Mutating an antibody Fv against small ribosomal subunit protein bS6

The target is small ribosomal subunit protein bS6 from Tremblaya princeps.

Target sequence: MTYYDIAYIVDPRSQDPASLESDITRHVTACGGVVHGLENWGVTVLAYPVNGATRAVRCQAGIECHSRALSSIRRTLAHSALRHLVMKRRRNITDALLLALRAGAEGNSPRRRK

Starting heavy and light chains, each numbered sequentially: VH: QVQLVQSGAEVKKPGSSVKVSCKASGYTSDKDVDNWVRQAPGQGLEWMGRIIPRYGATDYNGKFKGRVTITADKSTSTAYMELSSLRSEDTAVYYCARGKNFNHYFEYWGQGTLVTVSS VL: DIVMTQTPLSLPVTPGEPASISCRSSKSVLDVFGALELYWYLQKPGQSPQLLIYQATERYSGVPDRFSGSGSGTDFTLKISRVEAEDVGVYYCAQGNELPFTFGGGTKVEIK

The predicted pose of the binder on its target:
């Protein structure tokens, strides 16, 4: 089992954040994983439009699952979120949620998905 | 609306500690982040650290080398900042500042607390 | 640490004239969610700082529309289209992308 921290943004006009949280939970629990946390950080203004959106809801998930479940979650987020970033963690997920709130230069690059 | 009211001015000797309080009134949430910022006379602003009450987590500016301790009491809506091993260069106005909903910008500021460190 | 460099240090202005303050960050202030964590505060004489602009361009509630923020990358600007007497004070840019949070050195705006 592996801990993952997932940061993603949602256009609330086209996707319900709560529905996406439910989808993530379903994928994780179906594979015997654990959802350690789901947070809605509220609306933010984007530095540049993403698929026409200039504002989005900040979302974060702390999960523990097999890499196969993560593949399903990545596909869901690629379809339903404006953008997402997955980080593999070695420690408990409470620390991972705090790290996302502290996100620095390494967490700011869209091309650093794992 | 949130108001932040800080404890009164203090005069301290080098080597001692000071503990400044910041009481919030109005609508508050455990998603509000309590920050501390200081300003030496005639100088700019310096972030000291924060507490995130929802997670009980603290972050400190390493410049203070562990001399800062930030705590919060949710039952009284009060945050505290303690600075130990005071030096004359710690003479400053100390502000509490609040970011709502985990925001990293500070929407509400206390009135400031002057701490004077002199021999 | 991200260094925030403001220019000018002092900005004497004539009432009714525009003012412009520059802020440059040593690193990107774009966060993991795609927001610019660049803010502007005003500290009027004898007062606590107050938020003017968040996320580089967004005016905070109650801030007059003569204030505007712009920029991208590492270069940011605060503009006051027509300076009024109540606009005097020290303006600070700040970043919230990376701990420790840091402020620019300040720009003192005063009526000449």

All structures and binding outcomes here come from computational prediction, not from measurement.

Problem: In step 1, what does light N97L, in CDR-L3, do to the starting design?

Solution: The mutation is predicted to be neutral, so the starting design remains the running best. Light Asn97 only grazes target Ala103, Gly104 and Asn108, and leucine likewise just brushes Arg102 through Ala105. A hydrophobic side chain probably gains little where so little of it is buried.

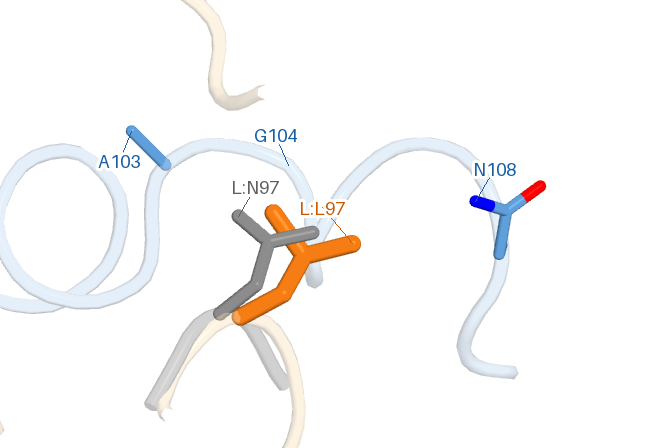
Light N97L near target Ala103, Gly104 and Asn108, with the old side chain gray, the new one orange and target residues blue. Here and below, any dashes link polar atoms that lie close in one sampled model; the description keeps to bonds found in a majority of the models.

Problem: Step 2 makes heavy H104S in CDR-H3. How does it fare?

Solution: It is computed to be favorable and becomes the running best. Heavy His104 hydrogen-bonds to the backbone of target Leu101, whereas serine makes no lasting contact. However, heavy Arg50 no longer sits close to target Arg102, and relief of that repulsion between positive charges may outweigh the lost bond.

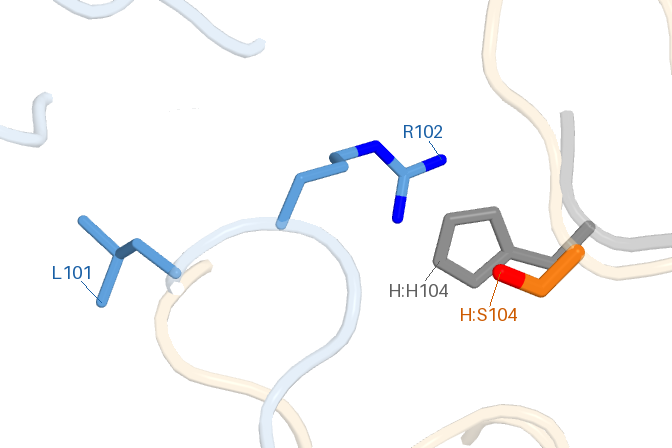
Heavy H104S beside target Leu101 and Arg102.

Problem: What follows from light F33V, in CDR-L1, in step 3?

Solution: The design ranks about the same, and the mutation is not kept. Like the phenylalanine, valine packs against target Ala7, Ile9 and Arg58, so a smaller nonpolar group seems adequate on these strands. The pose shifts, with heavy Asn103 losing its hydrogen bond to target Arg58 and CDR-H2 gaining packing on target Glu39 and Leu98.

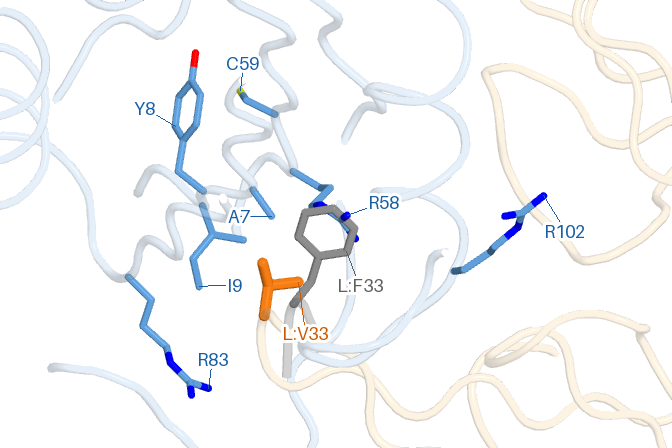
Light F33V with target Ala7, Ile9 and Arg58.

Problem: Step 4 combines heavy N103G in CDR-H3 with light F33N and N97D. What is the result?

Solution: The combination is predicted to be deleterious and is dropped. The antibody adopts a different pose, giving up the hydrogen bond from heavy Asn103 to target Arg58 and the packing of light Phe33. Light Asn33 instead bonds to the backbone of target Tyr3, and light Asp97 forms a salt bridge with target Arg91. These contacts apparently do not replace the old ones, though no single mutation can be blamed.

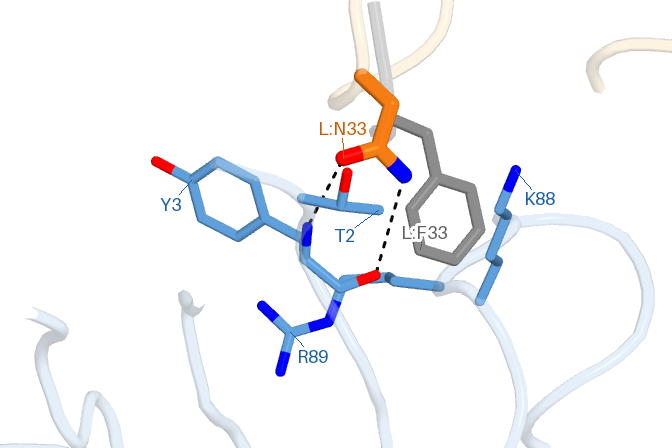
Light F33N near target Thr2, Tyr3, Lys88 and Arg89, with the old binder laid onto the new pose.

Problem: How does heavy N101S, in CDR-H3, perform in step 5?

Solution: It ranks far worse, and the running best stands. Heavy Asn101 hydrogen-bonds to the backbone of target Trp41. Serine merely brushes Trp41 and Leu98, and the pose shifts. Serine may be too short to hold the loop against this strand, although the contacts alone do not establish why the loss is so large.

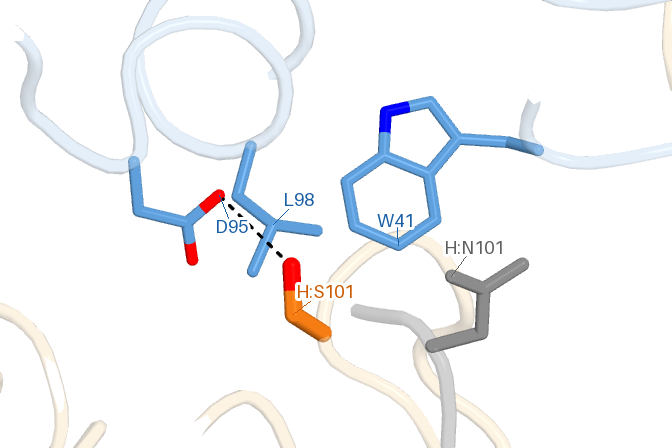
Heavy N101S near target Trp41, Asp95 and Leu98, with the old binder laid onto the new pose.

Problem: Step 6 introduces heavy Y55A in CDR-H2, heavy F102Y in CDR-H3 and light G34M in CDR-L1. What happens?

Solution: The set is predicted to be beneficial, and all three are carried forward. In a shifted pose, heavy Ala55 packs on target Leu98 and lacks the tyrosine's hydrogen bond to target Glu39. Heavy Tyr102 now supplies such a bond, while its ring still lies against target Trp41.

Light Met34 keeps the glycine's backbone hydrogen bond with target Ala47 and adds packing on Ile9, Tyr48, Arg83 and Pro110, a plausible fit for a long, flexible, nonpolar side chain. Heavy Lys31 also gains a bond to the backbone of target Asn40. The credit cannot be divided among the mutations.

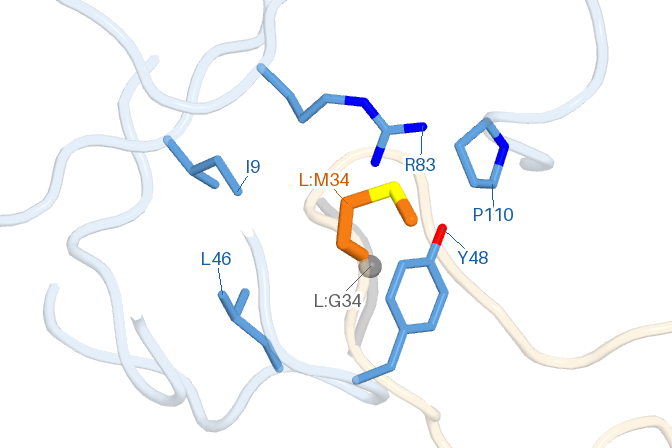
Light G34M among target Ile9, Leu46, Tyr48, Arg83 and Pro110.

Problem: In step 7, what is the effect of heavy Y102R?

Solution: The mutation is computed to be unfavorable, so tyrosine stays. Arginine turns the hydrogen bond with target Glu39 into a salt bridge and still touches Trp41, but it loses the packing on target Leu97, and the pose shifts. This partly nonpolar site seems to suit an aromatic ring with a polar tip better than a flexible charge.

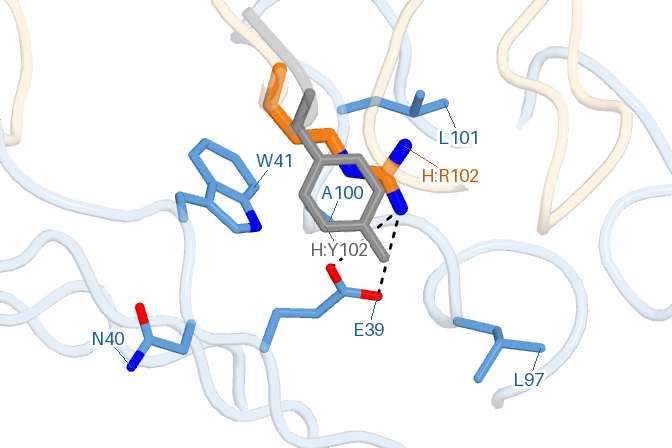
Heavy Y102R with target Glu39, Trp41 and Leu97.

Problem: Step 8 joins heavy K31A, in CDR-H1, to light N97L and E98T, in CDR-L3. How does the design compare?

Solution: It ranks far worse, and none of these is retained. Heavy Ala31 loses the lysine's bond to the backbone of target Asn40. Light Leu97 packs on target Arg102, while light Thr98 loses the glutamate's faint contact with target Gly107. As the pose shifts, heavy Asn101 and Tyr102 lose their bonds to target Trp41 and Glu39. Losing this network along the strand may explain the result, despite a new salt bridge from light Glu37 to target Arg102. The mutation responsible is not isolated.

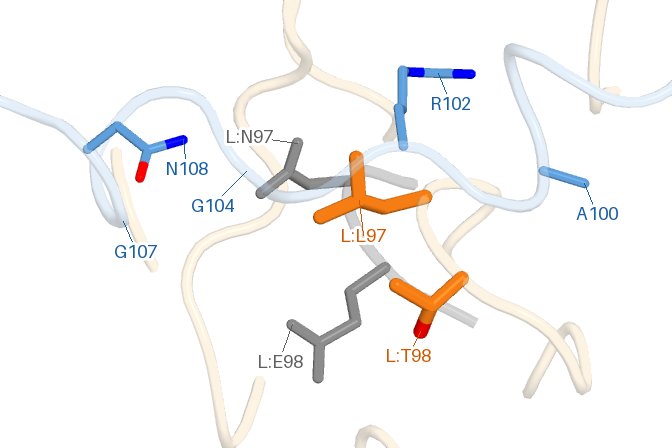
Light N97L and E98T near target Arg102, Gly104, Gly107 and Asn108.

Problem: What comes of heavy R50I in CDR-H2, together with light S28E and L30P in CDR-L1, in step 9?

Solution: The trio is predicted to be strongly deleterious and is discarded. The model cannot place the antibody reliably, so there are no new contacts to interpret. Beforehand, heavy Arg50 only grazes target Leu101 and Arg102, light Leu30 grazes target Ala47 and Asn108, and light Ser28 has no stable contact. Proline restricts the backbone and could distort CDR-L1, but that is conjecture.

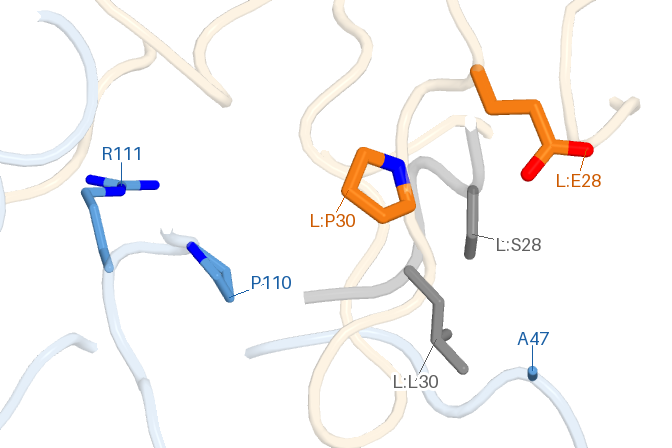
Light L30P and S28E with target Ala47, Pro110 and Arg111.

Problem: Step 10 makes heavy R50I alone. What does it do?

Solution: This design ranks better and becomes the running best. Isoleucine only brushes target Leu98, but it removes a positive charge from beside a helix bearing leucines and Arg102, which may be the advantage. Light Val32 gains packing on target Leu85, and light Leu99 on target Leu99. Heavy Asn101 loses its bond to target Trp41, so that bond is evidently dispensable here. The result also suggests that the loss in step 9 involves the light mutations.

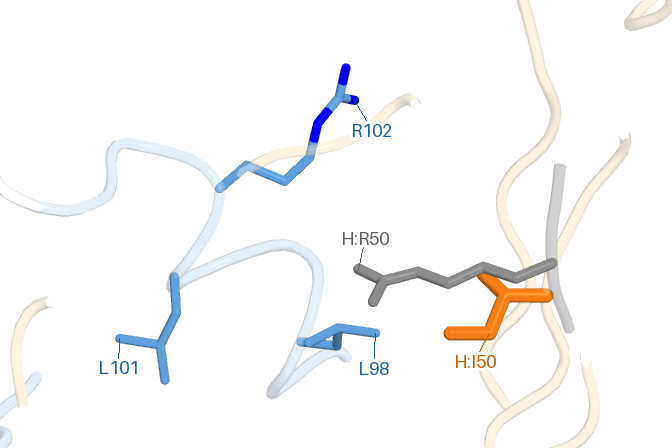
Heavy R50I near target Leu98, Leu101 and Arg102.

Problem: In step 11, how does heavy R54M, in CDR-H2, fare?

Solution: It is computed to be unfavorable and is set aside. Heavy Arg54 packs on target Glu39 and forms a salt bridge with it, while uncharged methionine has no lasting contact. Packing elsewhere also suffers, as heavy Ile52 leaves target Leu98 and light Phe33 leaves target Leu101. These wider losses may matter more than the salt bridge itself.

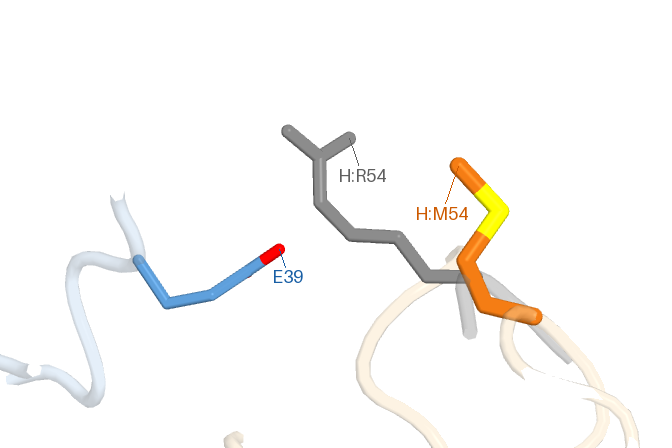
Heavy R54M beside target Glu39.

Problem: Step 12 makes light F33N by itself. What is the outcome?

Solution: The mutation is predicted to be strongly deleterious, so phenylalanine stays. In the running best, its ring packs against target Ala7, Ile9, Trp41, Arg58, Cys59 and Leu101. Asparagine retains only Ile9 and Arg58, the pose shifts, and heavy Tyr102 loses its bond to target Glu39. Since valine is tolerated in the earlier background of step 3, a polar amide in this largely hydrophobic patch is a likelier problem than size alone.

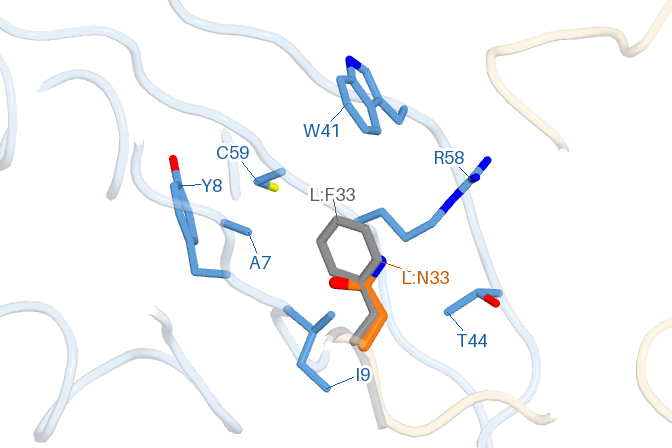
Light F33N with target Ala7, Ile9, Trp41, Arg58 and Cys59.

Problem: What do heavy K31R, heavy A57R in CDR-H2 and light L30V do together in step 13?

Solution: They rank worse, leaving the running best unchanged. Heavy Arg31 preserves the bond to the backbone of target Asn40. Heavy Arg57 packs on target Asp95, Ala96 and Leu99, where alanine only grazes Asp95, and light Val30 packs more closely on target Ala47. Light Leu99 loses its hold on target Leu99, but the contacts mostly increase and do not clearly explain the outcome.

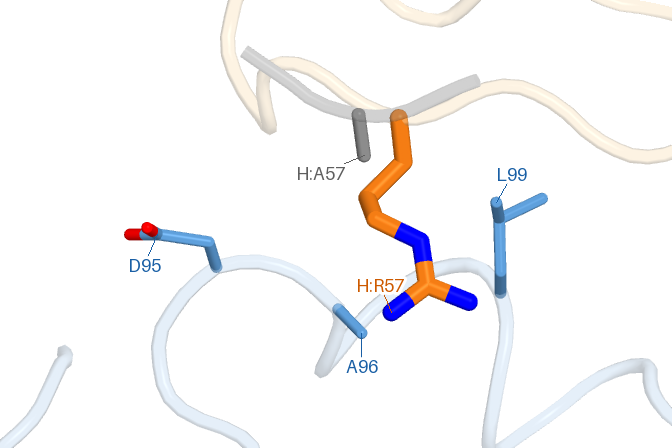
Heavy A57R against target Asp95, Ala96 and Leu99.

Problem: In step 14, what does heavy R54H do?

Solution: It is predicted to be neutral, and arginine is kept. Histidine, like methionine, gives up the salt bridge and packing with target Glu39, so the bridge appears not to be essential. Unlike methionine, it spares the packing of heavy Ile52 and light Phe33, which may account for the difference.

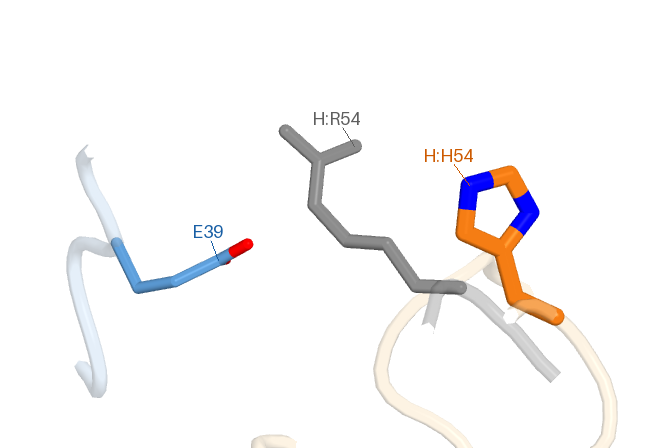
Heavy R54H beside target Glu39.

The overall best is the design from step 10, carrying heavy R50I, Y55A, F102Y and H104S and light G34M. It ranks far better than the start, with a confidently predicted interface.

Final sequences: VH: QVQLVQSGAEVKKPGSSVKVSCKASGYTSDKDVDNWVRQAPGQGLEWMGIIIPRAGATDYNGKFKGRVTITADKSTSTAYMELSSLRSEDTAVYYCARGKNYNSYFEYWGQGTLVTVSS VL: DIVMTQTPLSLPVTPGEPASISCRSSKSVLDVFMALELYWYLQKPGQSPQLLIYQATERYSGVPDRFSGSGSGTDFTLKISRVEAEDVGVYYCAQGNELPFTFGGGTKVEIK

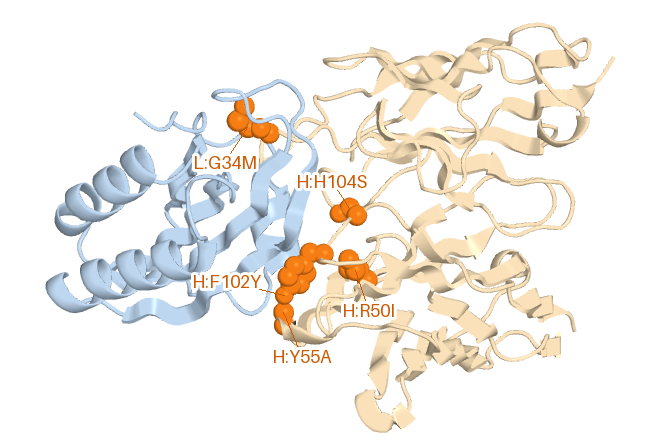
The final complex, with the target pale blue, the binder pale orange and side chains that differ from the start as orange spheres.

For this target, the predictions favor nonpolar CDR-L1 side chains across the strands: light Phe33 on the patch around target Ala7, Ile9 and Trp41, flanked by light Val32 and Met34. In CDR-H3, they favor heavy Tyr102, with its ring on target Trp41 and its hydroxyl toward Glu39, and asparagine over serine at heavy 101. A small serine at heavy 104 and an uncharged isoleucine at heavy 50 are preferred beside the target's leucine-rich helix, while heavy 54 accepts arginine or histidine.

The modelled interface also rests on polar contacts never tested singly: heavy Lys31 with target Asn40, heavy Asn103 with target Arg58, light Gln55 with target Thr44, and light Glu58 with target Arg55. The predictions disfavor asparagine at light 33, arginine at heavy 102, methionine at heavy 54 and arginine at heavy 50, near target Arg102.